The target is a NIPSNAP domain-containing protein from Actinomycetes, and the sequence here may be just one domain of it. The site is mostly helical, with an alanine-rich stretch and further contributions from strands and loops.

Target sequence: MFYEIRTEHARPGRGAELARYLDETVIPLHREQGMQVVGSFTGAADTVVWIRRFEDDADRERILEAVHQDPRCAAPAAAVSALTSDPAATIRLVPTAGSALR

The binder is a nanobody, which starts as: QVQLVESGGGLVQPGGSLRLSCAASGFTFSSYAITWVRQAPGKGPEWIATILKDGKAYYDDSTKGRFTISRDNAKNTLYLQMTSLKPEDTALYYCAKPNKDSPNYTGLDGWYRGPGTQVTVSS

A model of the two together, with the target as the first chain:
Amino acid sequence: MFYEIRTEHARPGRGAELARYLDETVIPLHREQGMQVVGSFTGAADTVVWIRRFEDDADRERILEAVHQDPRCAAPAAAVSALTSDPAATIRLVPTAGSALR
Amino acid sequence: QVQLVESGGGLVQPGGSLRLSCAASGFTFSSYAITWVRQAPGKGPEWIATILKDGKAYYDDSTKGRFTISRDNAKNTLYLQMTSLKPEDTALYYCAKPNKDSPNYTGLDGWYRGPGTQVTVSS
Repeated sequence: MFYEIRTEHARPGRGAELARYLDETVIPLHREQGMQVVGSFTGAADTVVWIRRFEDDADRERILEAVHQDPRCAAPAAAVSALTSDPAATIRLVPTAGSALR
Repeated sequence: QVQLVESGGGLVQPGGSLRLSCAASGFTFSSYAITWVRQAPGKGPEWIATILKDGKAYYDDSTKGRFTISRDNAKNTLYLQMTSLKPEDTALYYCAKPNKDSPNYTGLDGWYRGPGTQVTVSS
């Protein structure tokens, strides 16, 4: 299993709007398809970060394909692109032995 | 390889109509939802409509009632019938589908899309 940190880069001044849209629309859609969304955060310079957990690459592919096939995915995808200035960054992580996250 | 090619755009007066086509190849067209997106210069992309593999259609509120999405699975072709066109409908129109091999499913920045067809609504 691994975590995936996804950093969204909102357009200047749009960080709060993007965070709200992620919390109200994007994350619920992903959770409905079985994604484990660990948390979401605002950062400096209009960044919004959300953290996903997967059992393995097959689990990740299955869940993202289910989101992909959901009729509700295209409108949020366009809205996120309209609110962002750069492609999202993604970092894959594994917990340390002392981590509370498993 | 996935290819999407749009056609049918042009210059039209307000109140006019156009029918856009999107020719698809390189994937099993009938197995996927396909989406129309538009983008005006200096603006972000705007979702227009999505049609599911079973033909059920979903529309953005701004074009609902004026635009109709349809598909012909035998011809691997997606359509957008536009009526009552307004100057604010001026944009590059393209069809798109998500790319399962892209790591980025939260925006359009990994989707397959065509080069687009320009629609200009001007008197």

Every structure and binding outcome here comes from prediction, and none has been measured. Residues are numbered sequentially along each chain, not by an antibody scheme. Each variant makes one replacement in the parent sequence, the best design so far, and is compared with it.

Problem: What happens with T50I, which trades a hydroxyl for more hydrocarbon in the binder's CDR2 loop?

Solution: The variant is a poorer predicted binder. T50 only grazes target A74, yet with isoleucine the complex can no longer be placed reliably. So faint a contact does not explain the loss.

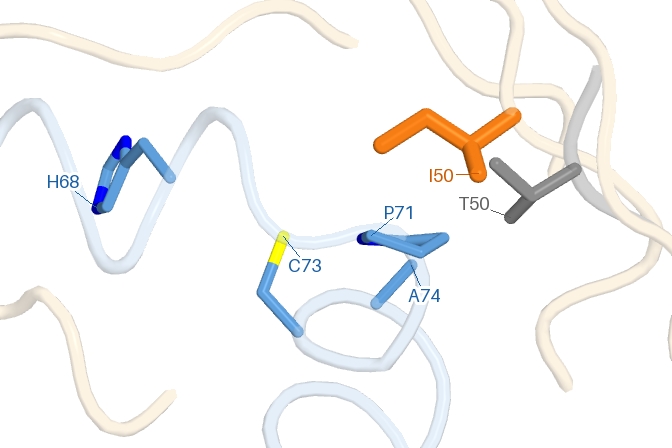
T50I near target H68, P71, C73 and A74, with the old side chain gray, the new one orange and target residues blue. In every panel, a dashed line is a polar contact in that particular model; only those that persist from model to model count as bonds in the text.

Problem: How does the same exchange fare in CDR3, as T106I?

Solution: It is predicted to weaken binding. Binder T106 hydrogen-bonds to target R6 and E8 and rests against R6 and W50, all strand residues. The variant has no dependable docked structure, plausibly because isoleucine lacks the hydroxyl for those bonds.

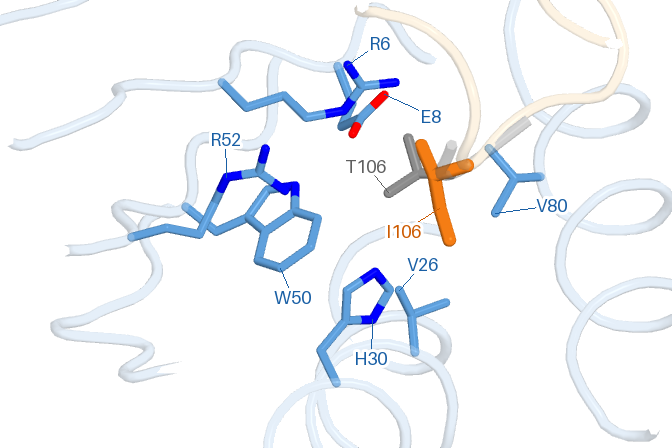
T106I among target R6, E8 and W50.

Problem: What does a negative charge in CDR2 do, through T50D?

Solution: This gives a poorer predicted binder. The light touch on target A74 gives way to an uncertain placement of the whole nanobody. Since hydrophobic and acidic replacements both lose, the position may prefer a small, neutral side chain.

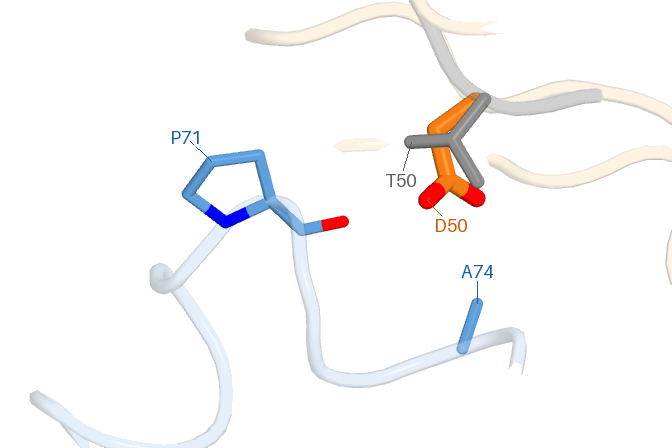
T50D beside target P71 and A74.

Problem: What follows from L108N, which puts a polar amide in CDR3?

Solution: Predicted binding weakens. Binder L108 lies against target A77 and A78 while its backbone hydrogen-bonds to S81, and asparagine yields no trustworthy complex. An amide is probably a poor partner for alanine methyl groups.

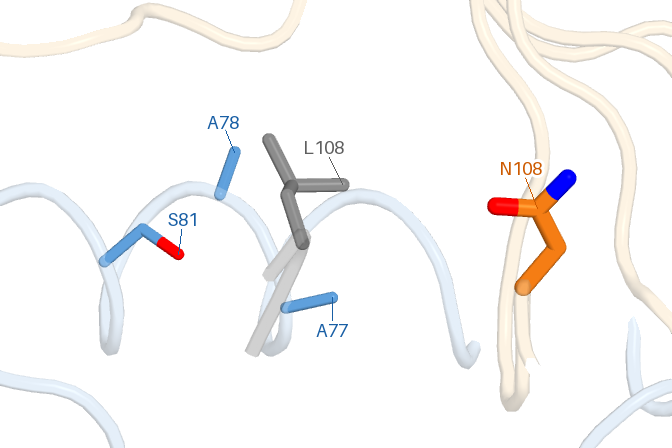
L108N, overlaid on the parent pose, with target A77, A78 and S81.

Problem: How does a smaller side chain, L108S, compare with the leucine?

Solution: It is a poorer predicted binder, with no convincing binding arrangement. Serine is short and polar, so it likely cannot cover target A77 and A78 as leucine does. The starting design remains the parent sequence.

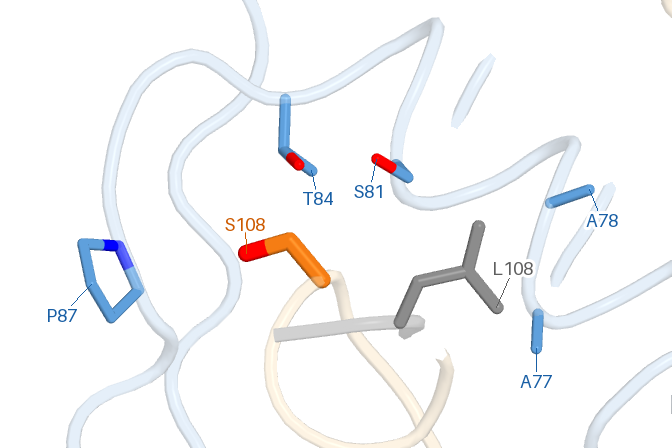
L108S with target A77, A78, S81, T84 and P87.

Problem: What is the effect of A33Y, which adds an aromatic ring to CDR1?

Solution: The variant is a better predicted binder and becomes the parent sequence. Alanine scarcely reaches target Q69, whereas tyrosine lies along H68, Q69, D70 and P71 and hydrogen-bonds to the H68 backbone. Elsewhere, binder L108 gains contact with target S81, while binder Y58 and W111 lose contact with target P71 and C73, respectively. Covering more surface with a ring that also offers a hydroxyl seems to outweigh those losses.

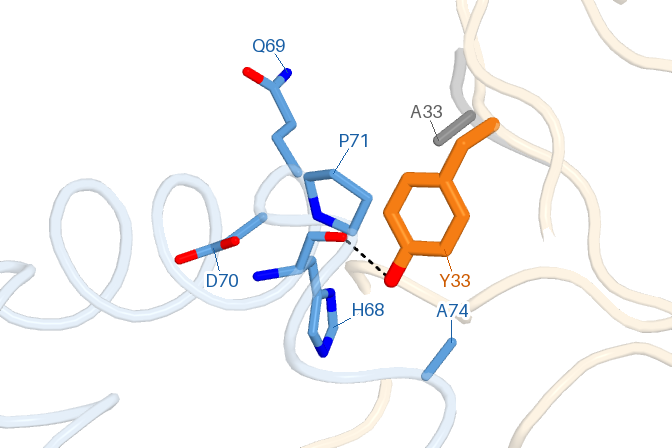
A33Y alongside target H68, Q69, D70 and P71.

Problem: Does it matter if a CDR3 proline becomes aspartate, as in P103D?

Solution: The replacement is predicted to strengthen binding and joins A33Y in the parent sequence. The backbone hydrogen bond to target R6 persists, and the new carboxylate forms a salt bridge with target R60. An acid appears well suited to these nearby arginines.

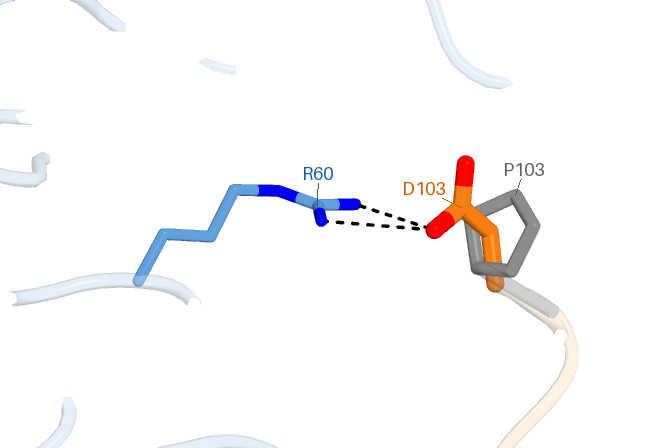
P103D with target R60.

Problem: What comes of L52F, an exchange of one hydrophobic residue for another in CDR2?

Solution: The result is a far poorer predicted binder. Both side chains sit against target P71, so the contacts do not account for the drop. The larger, more rigid ring may be harder to accommodate.

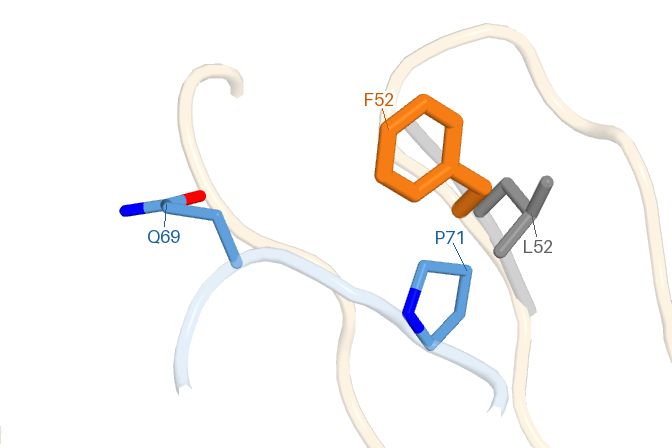
L52F next to target Q69 and P71.

Problem: How does the design respond to a larger ring in CDR3, Y105W?

Solution: Predicted binding is about the same, so tyrosine stays. Binder Y105 contacts target L64 and H68, and tryptophan keeps these while also reaching H30, M35, W50 and R52. Touching more of the target does not necessarily improve a design.

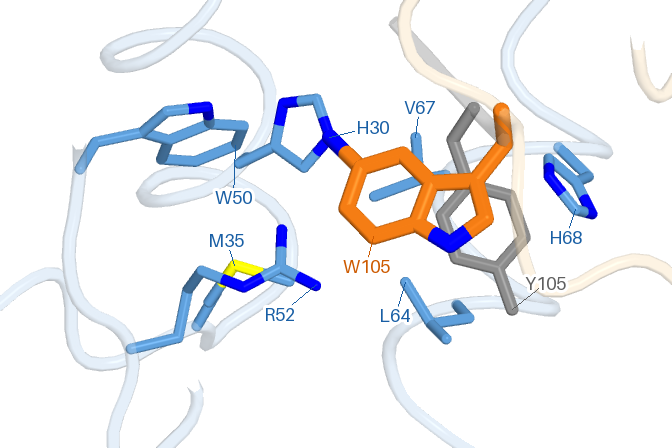
Y105W among target H30, M35, W50, R52, L64 and H68.

Problem: What does reversing a CDR3 charge with D109R do?

Solution: It leaves predicted binding essentially unchanged and is not carried forward. Aspartate touches target P87. Arginine instead meets target T84 and D86 and hydrogen-bonds to the side chain and backbone of T84, but it also approaches the positive charge of target R11. Other contacts shift too, with binder N104 moving its hydrogen bond from target R6 to the A88 backbone. The gains and costs may cancel.

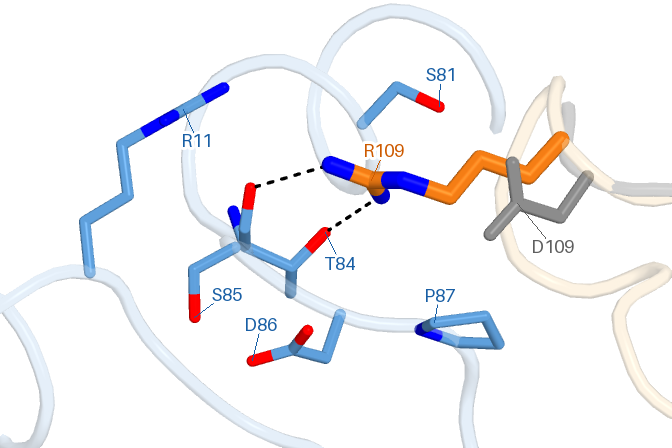
D109R with target R11, T84, D86 and P87.

Problem: How does arginine fare one position earlier, as L108R?

Solution: It is predicted to weaken binding greatly. Where leucine covers target A77 and A78, arginine leaves the nanobody without a reliable position. Together with asparagine and serine, this suggests that the alanine patch needs a nonpolar partner.

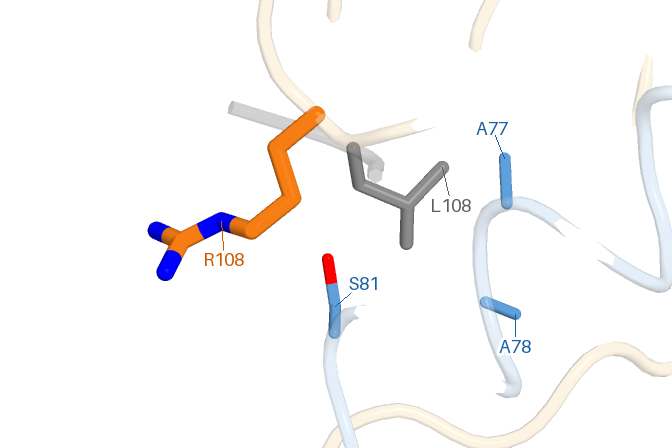
L108R, overlaid on the parent pose, with target A77, A78 and S81.

Problem: What if a CDR3 ring gives way to a flexible, charged chain, through Y105R?

Solution: The variant is a poorer predicted binder. Arginine keeps contact with target L64 and forms a salt bridge with E61, but loses the contact tyrosine makes with H68. The charge pair apparently cannot make up for an aromatic surface.

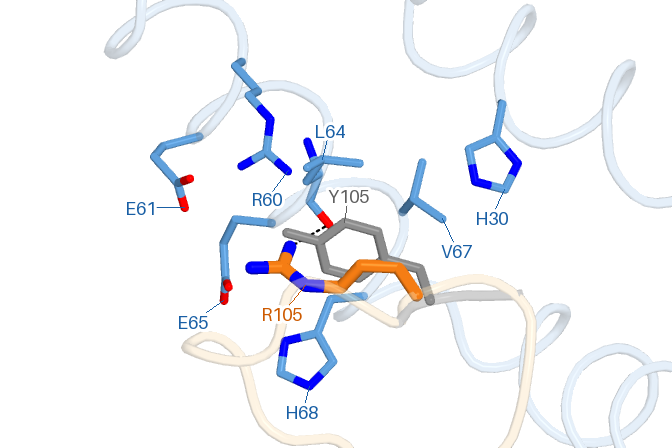
Y105R near target E61, L64 and H68.

Problem: What happens when T106N exchanges a hydroxyl for an amide in CDR3?

Solution: Binding is predicted to weaken. In the current parent sequence, T106 hydrogen-bonds to target R6 and E8 and touches V26 and W50. Asparagine loses those bonds and only brushes target V26, H30, P76, A77 and V80. Polarity alone seems insufficient without threonine's geometry.

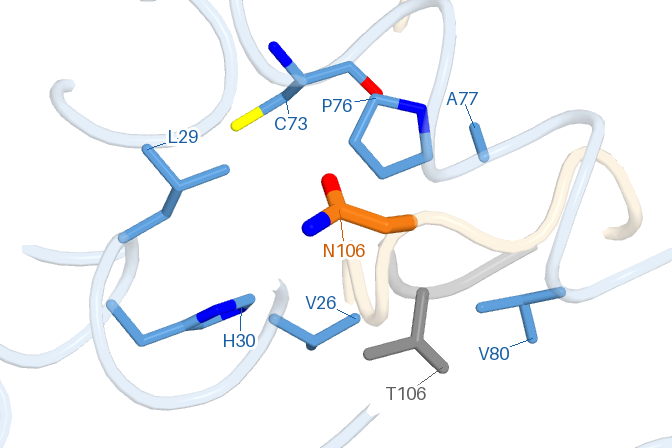
T106N with target V26, H30, P76, A77 and V80.

Problem: What is the effect of Y105F, which removes a tyrosine hydroxyl in CDR3?

Solution: The variant is a comparable predicted binder, and the parent sequence keeps tyrosine. Phenylalanine retains target L64 and H68 and adds H30 and V67. With tryptophan also tolerated and arginine disfavored, the ring appears to be what matters.

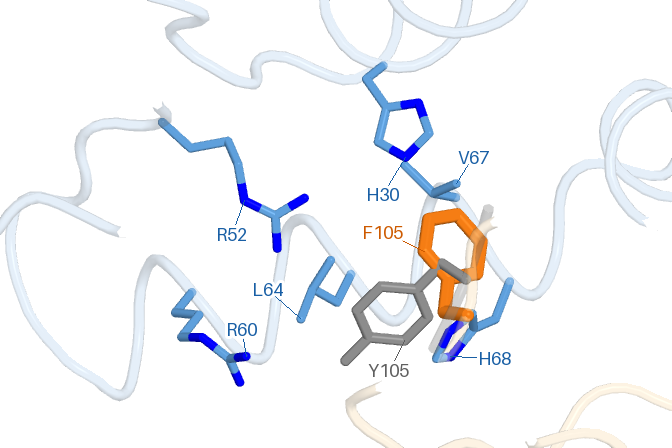
Y105F among target H30, L64, V67 and H68.

Problem: What does G107S do by giving a CDR3 glycine a small side chain?

Solution: It makes a far better predicted binder, which becomes the parent sequence. Local contacts explain little, since glycine skims target A77, V80 and S81 and serine adds only a faint touch on T84.

The larger changes lie nearby. Binder D103 switches its salt bridge from target R60 to R6 and gains a hydrogen bond to the T90 backbone, and binder K100 comes against target H68. Meanwhile, binder N104 loses its hydrogen bond to target R6, and binder T106 its contact with target W50. Serine is less flexible than glycine and may favor a loop shape that fits better overall.

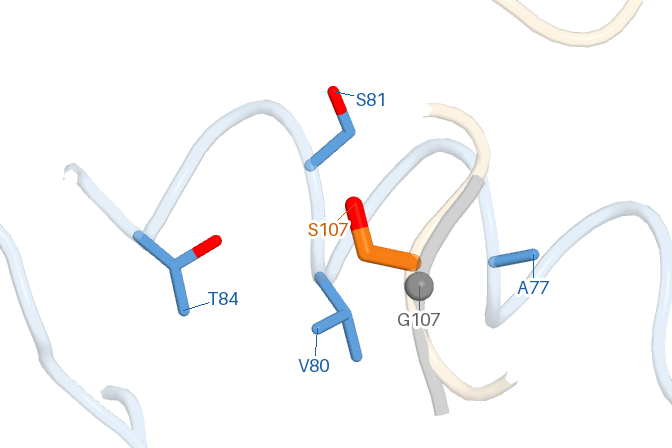
G107S beside target A77, V80, S81 and T84.

Problem: How does K100R, which keeps a positive charge in CDR3, compare?

Solution: Predicted binding hardly changes, so lysine remains. Arginine preserves the contact with target H68, leans on E65 and forms salt bridges with E61 and E65. Such pairs may gain little once the cost of displacing water is paid.

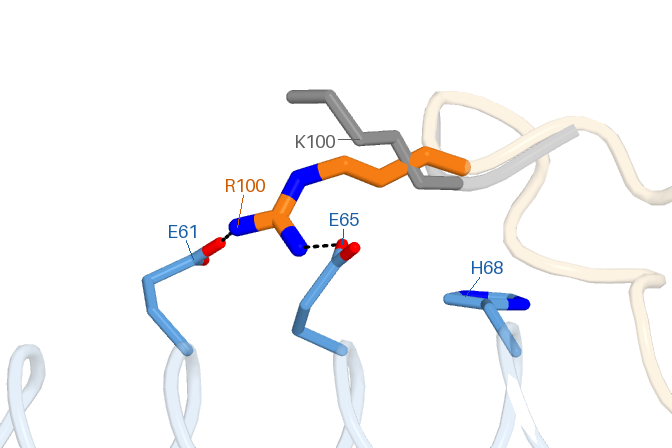
K100R with target E61, E65 and H68.

Problem: What results from T106E, which places a longer, acidic side chain in CDR3?

Solution: This is a poorer predicted binder. Threonine's hydrogen bonds to target R6 and E8 give way to a salt bridge with R6 and a close approach to the negative charge of E8. Among other shifts, binder D103 and D109 lose hydrogen bonds to the target's T90 backbone and S81, respectively. A small hydroxyl can probably serve both oppositely charged neighbors, whereas glutamate attracts one and repels the other.

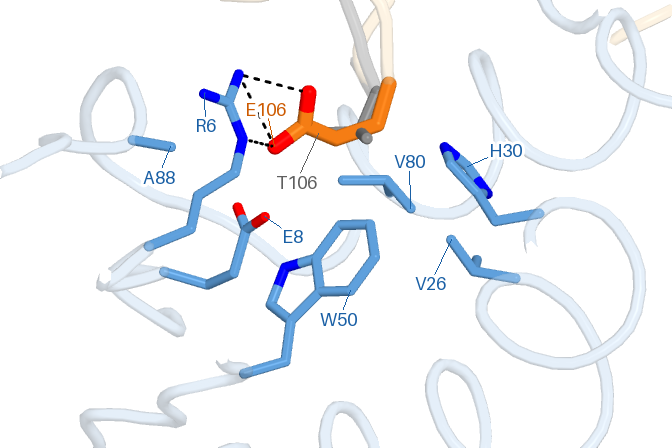
T106E among target R6, E8 and W50.

The best design overall carries A33Y, P103D and G107S. It is a far better predicted binder than the start, and its interface is modelled with confidence.

Final sequence: QVQLVESGGGLVQPGGSLRLSCAASGFTFSSYYITWVRQAPGKGPEWIATILKDGKAYYDDSTKGRFTISRDNAKNTLYLQMTSLKPEDTALYYCAKPNKDSDNYTSLDGWYRGPGTQVTVSS

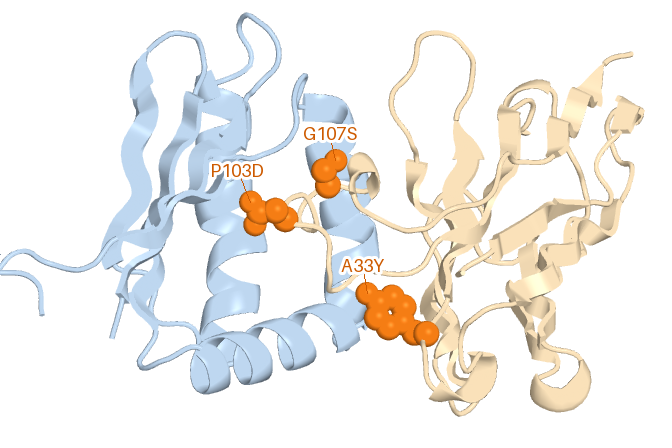
The whole final complex, with the target pale blue, the binder pale orange and the side chains from A33Y, P103D and G107S as orange spheres.

So what does this target want from a binder? Along its helical face, the predictions favor largely nonpolar cover. Binder L108 sits on target A77 and A78, supported by binder T35, P45, W47 and W111 across the stretch from target C73 to A82. Beside them, binder Y33 lays a ring over target Q69 to P71, hydrogen-bonding to the D70 backbone in the final model, and binder L52 meets target P71.

Toward the strands, the predictions favor precise polar partners: an acid at binder 103 for target R6 and T90, and threonine at binder 106 for target R6 and E8. The same loop does best with an aromatic residue at 105, facing target L64 and H68, and with serine rather than glycine at 107.

In the binder, the predictions argue against polar or charged residues at 108, arginine at 105, phenylalanine at 52, isoleucine or aspartate at 50, and isoleucine, asparagine or glutamate at 106. Arginine at 100 or 109 is tolerated, but brings no clear gain in predicted binding.